Side-chain choices in a minibinder for a GAF domain-containing protein

The target is a GAF domain-containing protein.

Target sequence: MNSNLDTQEKLSVVCRLVREHVPKYDWVGFYIVSSNKELILGSYAGEPTEHTHIRFGQGICGQAAEQKKTLVVQDVKKETNYLSCSPKVQSEIVVPIFRNGEIIGELDIDSHRLAAFDESDRAFLEDICDVVSRLL

Starting minibinder: NKFDLKDYLYQQSFAKYIVLKLEEPEKPITFREFLYTEYKTFTPKEQRELISYLKRNGYFDAFKPYLQ

Here is the predicted structure of the unmutated complex.
Amino acid sequence: MNSNLDTQEKLSVVCRLVREHVPKYDWVGFYIVSSNKELILGSYAGEPTEHTHIRFGQGICGQAAEQKKTLVVQDVKKETNYLSCSPKVQSEIVVPIFRNGEIIGELDIDSHRLAAFDESDRAFLEDICDVVSRLL
Amino acid sequence: NKFDLKDYLYQQSFAKYIVLKLEEPEKPITFREFLYTEYKTFTPKEQRELISYLKRNGYFDAFKPYLQ
Repeated sequence: MNSNLDTQEKLSVVCRLVREHVPKYDWVGFYIVSSNKELILGSYAGEPTEHTHIRFGQGICGQAAEQKKTLVVQDVKKETNYLSCSPKVQSEIVVPIFRNGEIIGELDIDSHRLAAFDESDRAFLEDICDVVSRLL
Repeated sequence: NKFDLKDYLYQQSFAKYIVLKLEEPEKPITFREFLYTEYKTFTPKEQRELISYLKRNGYFDAFKPYLQ
């Protein structure tokens, strides 16, 4: 009974550890897919966001869910379909979480640095999402 | 993707650390402490590769005390 964190608590641990570990990751959060083709904000680390409900196709998170692939935006100011959380954010990566070929959630990371996310960041975060996929 | 174990031992160690913290959330070990326990099990080649990675990424000063 003891030492079993619920899913939200486990995701919160992951968000905190990832954000603390990589200084350029200024906001780390999970969105969970709902049955209505909607992403619902779960646990996060960083400043609060107003984007607690995102429909598929909306913003970078919604586009990643619709396209079912990792999206890297190296400069958010060049995006027309971007949901601004904070004026400080300059780049974003969204990594889908799959179970049995179906998207069940996403890891979303914002950075205050331009072009913060390279191939090694993507590979690292996809490994994290693979671990997380077994928790959901 | 250029995944090679010798190019990302740090990242693999961090993924293992996350699993540990999820399984034993009250264990007081920090990632640097955990990384040192992993480092001690690495081959000399892997140890050099990790040190090189830490230096390239500005993490070495925080890790160096464990080597002394």

None of these binders has been made or tested, so all structures and binding effects are predictions.

What does Y10Q do in the binder's first helix? The binder's Tyr10 rests against the target's His21 and hydrogen-bonds to it.

Result: Computed binding goes down, and the variant has no reliable pose. Glutamine can form hydrogen bonds, but probably cannot replace the ring's packing.

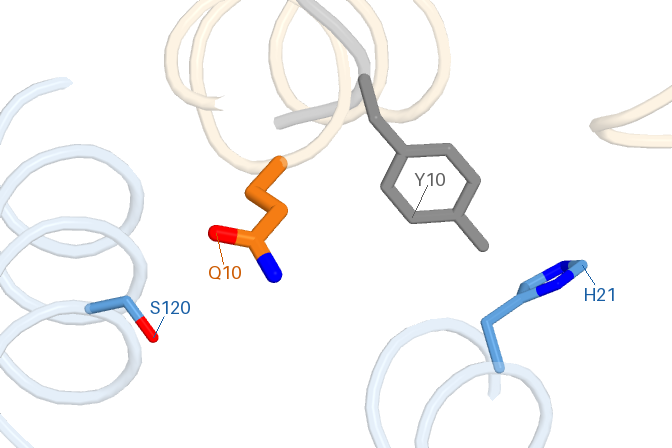
Y10Q near target His21 and Ser120, with the old side chain gray, the new one orange and target residues blue. Here and below, any dashes link polar atoms that lie close in one sampled model; the text goes by what most predictions agree on, which may be fewer bonds.

How does I18F fare further along that helix? The binder's Ile18 touches the target's Leu17 and Ile128.

Result: Predicted affinity decreases. The binder's placement becomes uncertain, but a rigid ring may be the wrong shape for this hydrophobic patch.

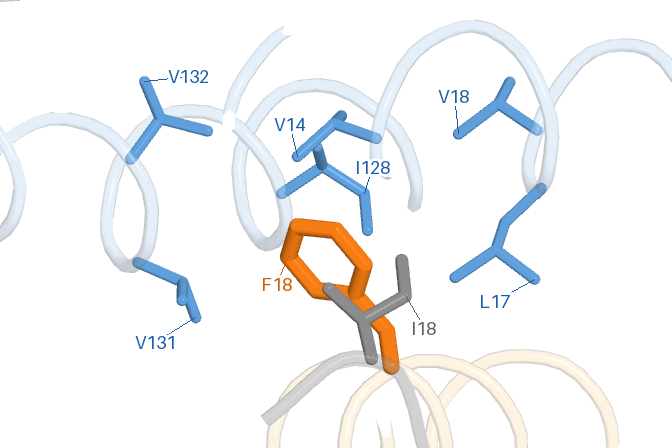
I18F with target Val14, Leu17, Val18, Ile128, Val131 and Val132.

What happens with Y8L? Tyr8, also in the binder's first helix, only grazes the target's Asp127.

Result: Computed binding is about the same, so Tyr8 stays. Leu8 makes no lasting contact, and binder Gln11 and Tyr17 lose their links to target Ser120 and Leu17, respectively. The ring seems to add little in this design.

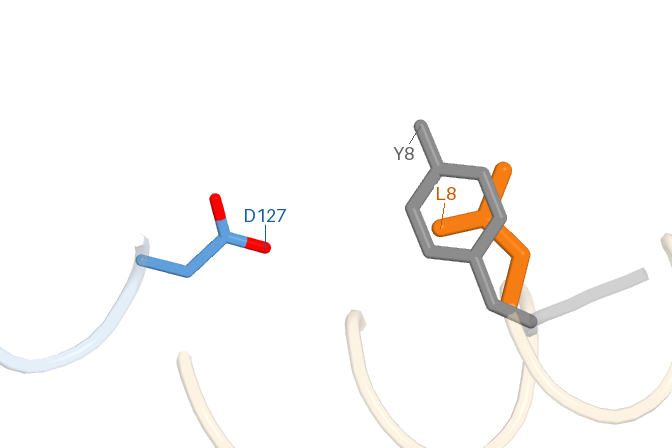
Y8L beside target Asp127.

What about P25V, in the loop after the first helix? The binder's Pro25 leans on the target's Leu5.

Result: The variant is predicted to bind worse, with no trustworthy pose. Proline restricts the backbone, so it may help shape this loop.

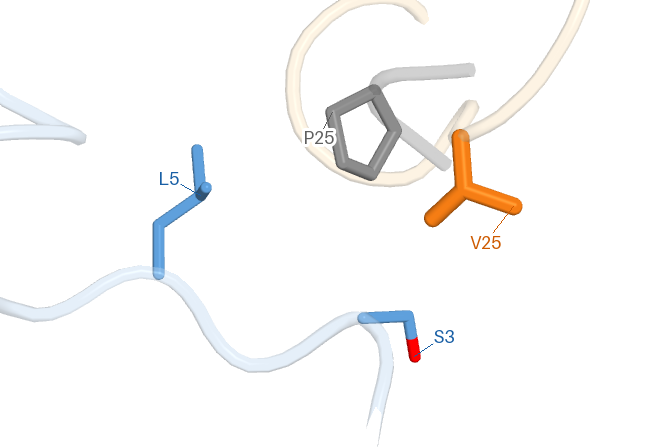
P25V laid onto the earlier design's pose, near target Ser3 and Leu5.

How does Q11I affect the first helix? The binder's Gln11 hydrogen-bonds to the backbone of target Ser120 and touches target Phe124.

Result: Predicted affinity decreases, and no clear binding arrangement emerges. Isoleucine presumably gives up the hydrogen bond without gaining enough in return.

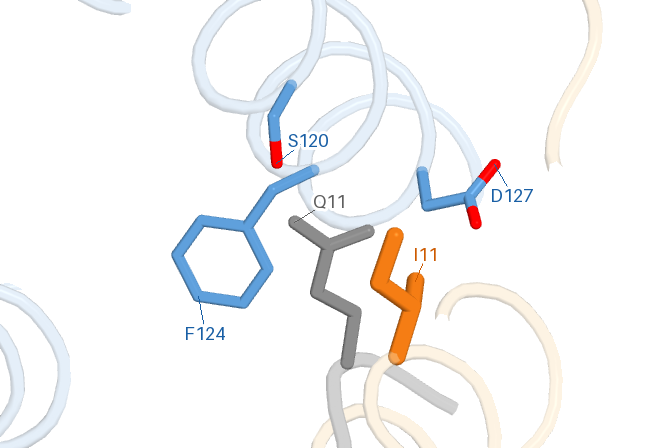
Q11I with target Ser120, Phe124 and Asp127.

And Q11D? This trial puts a negative charge where the binder's glutamine meets target Ser120 and Phe124.

Result: Computed binding goes down, again without a dependable pose. Aspartate may be too short to find a polar partner, and its charge would be costly to bury beside a phenyl ring.

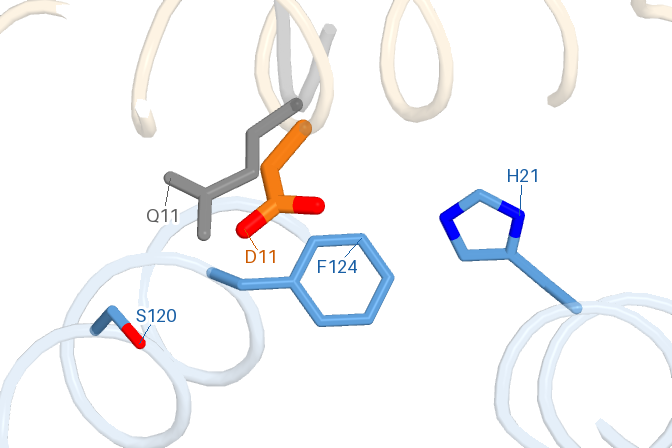
Q11D with target His21, Ser120 and Phe124.

What does Y10F change? The mutation removes only the hydroxyl from the binder tyrosine that touches and hydrogen-bonds to target His21.

Result: This variant is predicted to bind worse and cannot be placed with confidence. Together with Y10Q, it suggests that the position needs both ring and hydroxyl.

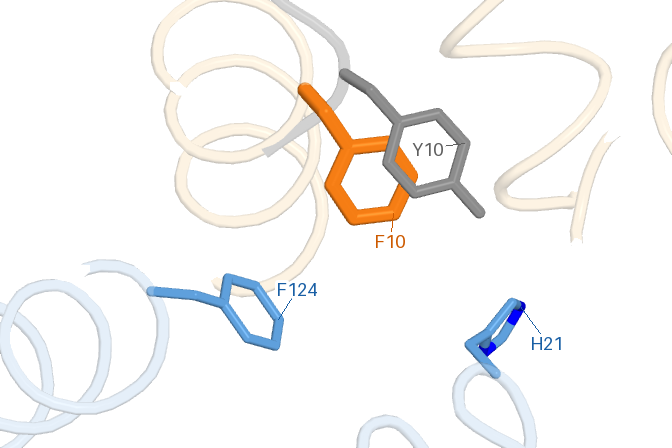
Y10F near target His21 and Phe124.

How does F14W fare in the middle of the first helix? The binder's Phe14 nestles among target Leu17, Val18, His21 and Phe124.

Result: Predicted affinity decreases. There is no firm pose to inspect, though tryptophan may be too bulky for the space.

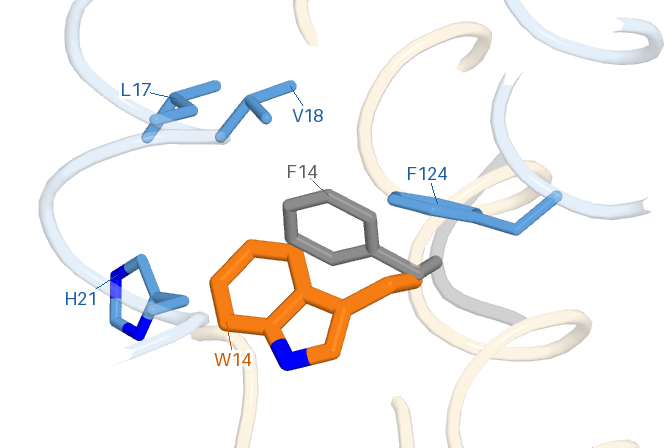
F14W among target Leu17, Val18, His21 and Phe124.

What follows from F3V? Phe3, in the binder's opening loop, lies against target Ala123.

Result: Computed binding holds roughly level, and the starting design remains the running best. Val3 has no consistent partner, suggesting that the old contact contributes little.

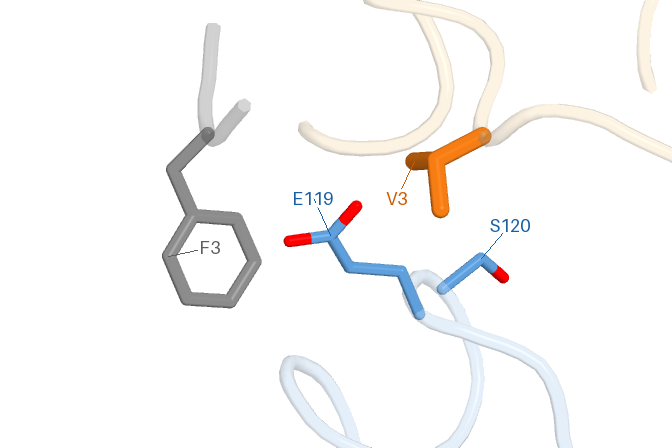
F3V near target Glu119 and Ser120, with the old binder laid onto the new pose.

What does Q11Y do? An aromatic side chain replaces the binder glutamine that reaches the target's Ser120 backbone and Phe124.

Result: Predicted affinity increases greatly, and Q11Y enters the running best. Tyr11 fits against target Val22, Ser120, Asp121 and Phe124, and hydrogen-bonds to Asp121. Nearby, binder Tyr10 now bonds to the backbone of target His21, while binder Phe14 and Ala15 reach target Val22 and Phe124, respectively. Binder Leu22 loses target Val13. Tyrosine probably suits this site because it combines broad packing with a far-reaching hydrogen bond donor, as neither isoleucine nor aspartate does.

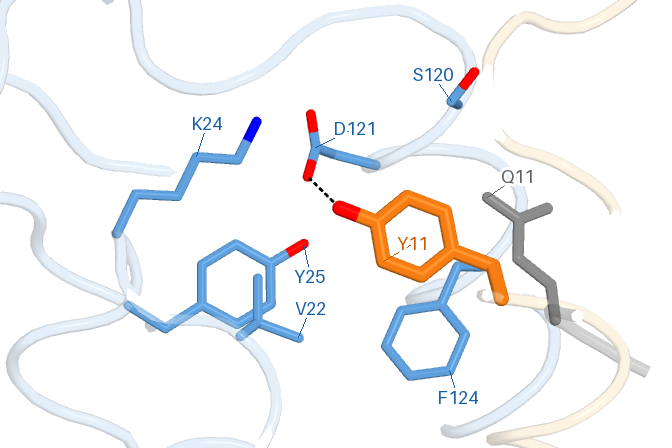
Q11Y with target Val22, Lys24, Tyr25, Ser120, Asp121 and Phe124.

How does this running best respond to Y10S? Serine keeps a hydroxyl at the position where binder Tyr10 bonds to the target's His21 backbone.

Result: Computed binding goes down sharply, leaving no reliable pose. Serine's hydroxyl likely sits too close to the helix to span the gap.

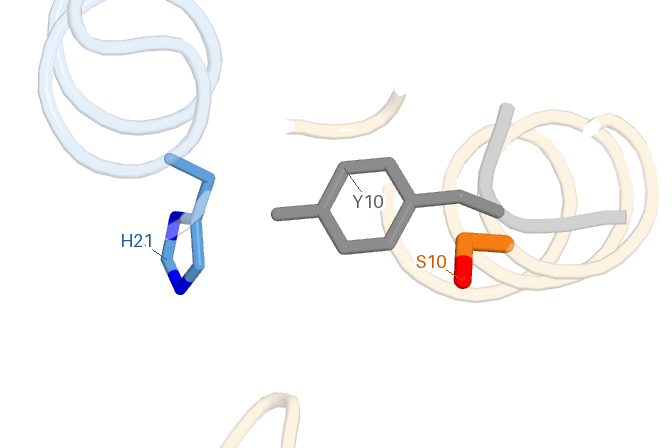
Y10S beside target His21.

What happens with D7Q, early in the first helix? The binder's Asp7 sits close to the target's Asp118, which is also negatively charged.

Result: The variant is predicted to bind better, and D7Q is carried forward. Gln7 hydrogen-bonds to target Lys24, Asp118, Ser120 and Asp121. In the binder's opening loop, Lys2 gains a backbone-to-backbone hydrogen bond with target Glu119, and Phe3 settles against target Glu119 and Ser120. Both the relief of repulsion and the new bonds plausibly contribute.

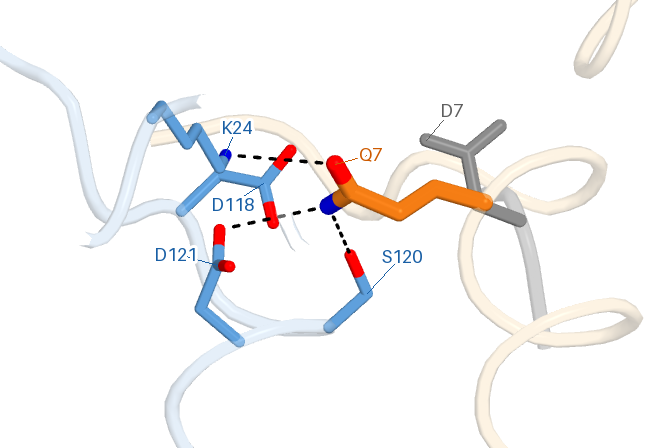
D7Q with target Lys24, Asp118, Ser120 and Asp121.

What about Y8K next door? In the running best, binder Tyr8 rests on target Ser120.

Result: Predicted affinity decreases. Lys8 finds no steady partner, and binder Lys2 loses its backbone bond to target Glu119. Since leucine was tolerated earlier, the ring may matter only in the current arrangement, or lysine may be a particularly poor fit.

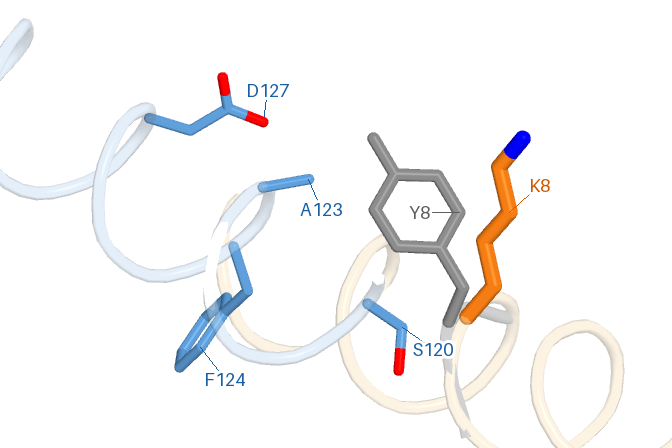
Y8K with target Ser120, Ala123, Phe124 and Asp127.

How does F3Y fare? It adds a hydroxyl to the binder ring lying against target Glu119 and Ser120.

Result: Computed binding goes down. Tyr3 keeps those contacts, but binder Lys2 loses its bond to target Glu119 and binder Tyr8 leaves target Ser120. The hydroxyl may nudge the loop out of position.

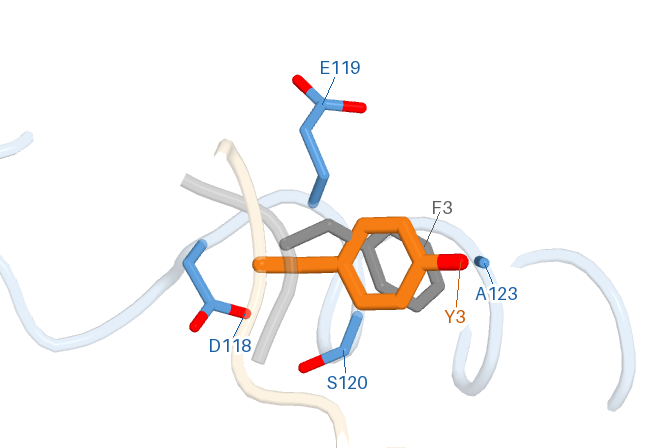
F3Y with target Asp118, Glu119, Ser120 and Ala123.

What does the charge reversal K2E do? The binder's Lys2 pairs through its backbone with the backbone of target Glu119.

Result: Predicted affinity is essentially unchanged, and Lys2 is kept. Glu2 makes the same bond, while the backbone of binder Asp4 gains one to target Asp118. A main-chain contact probably depends little on the side chain's charge.

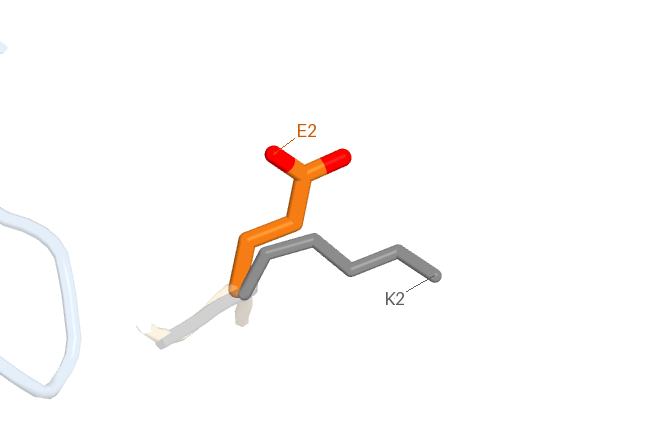
K2E, with no target residue close enough to be drawn.

What does Y59L do in the binder's fourth helix? Tyr59 hydrogen-bonds to the backbone of target His21 and touches target Pro23.

Result: Computed binding goes up, and Y59L joins the running best. Leu59 keeps the Pro23 contact and loses the hydrogen bond. Leucine may suit proline's nonpolar ring, but the contacts alone do not explain the gain.

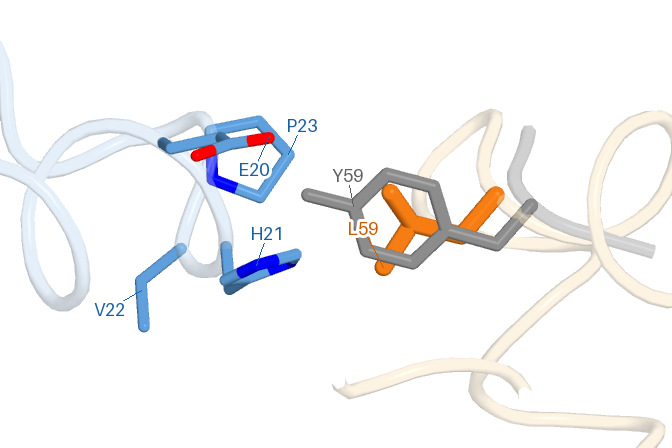
Y59L with target Glu20, His21, Val22 and Pro23.

How does F14L compare? The binder's Phe14 now contacts target Leu17, Val18, His21, Val22 and Phe124.

Result: The variant is predicted to bind about as well, so Phe14 stays. Leu14 retains only His21 and Phe124. Elsewhere, binder Tyr8 gains a hydrogen bond to target Asp127, binder Ile18 shifts from target Ile128 to Leu17, and binder Leu22 shifts from target Leu135 to Val13. These adjustments may offset the smaller side chain.

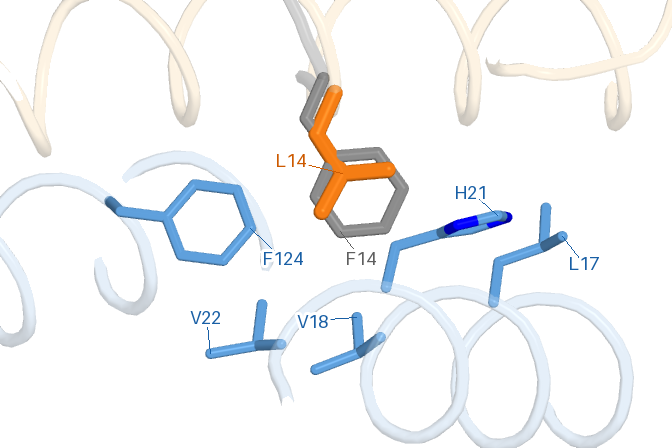
F14L among target Leu17, Val18, His21, Val22 and Phe124.

The best design overall combines D7Q, Q11Y and Y59L. It is predicted to bind far better than the start, with a confidently modelled interface.

Final sequence: NKFDLKQYLYYQSFAKYIVLKLEEPEKPITFREFLYTEYKTFTPKEQRELISYLKRNGLFDAFKPYLQ

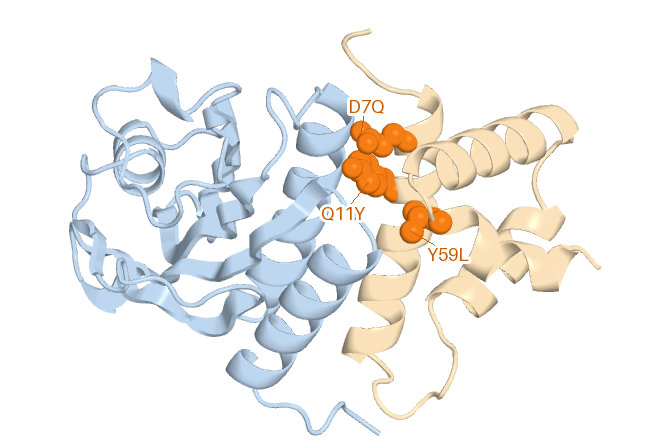
The final complex, with the target pale blue, the binder pale orange and the side chains changed by D7Q, Q11Y and Y59L as orange spheres.

For this target, the predictions favor an interface carried mainly by the binder's first helix. They favor tyrosine at binder position 11, packing on target Val22 and Phe124 and, in the final model, hydrogen-bonding to target Tyr25 and Asp121. Position 10 also prefers tyrosine, whose hydroxyl reaches target His21. At position 7, neutral glutamine suits the polar patch around target Asp118 and Asp121.

The nonpolar contacts appear sensitive to size and shape. The models favor phenylalanine or leucine at binder position 14, isoleucine at 18 and leucine at 59, against target Pro23. The opening loop adds a backbone bond to target Glu119 with either charge at position 2, and that bond is best accompanied by binder Phe3 and Tyr8.

The binder changes that the predictions discourage are aspartate at 7 or 11, isoleucine at 11, loss of the ring or hydroxyl at 10, larger aromatic side chains at 3, 14 or 18, lysine at 8, and valine in place of Pro25.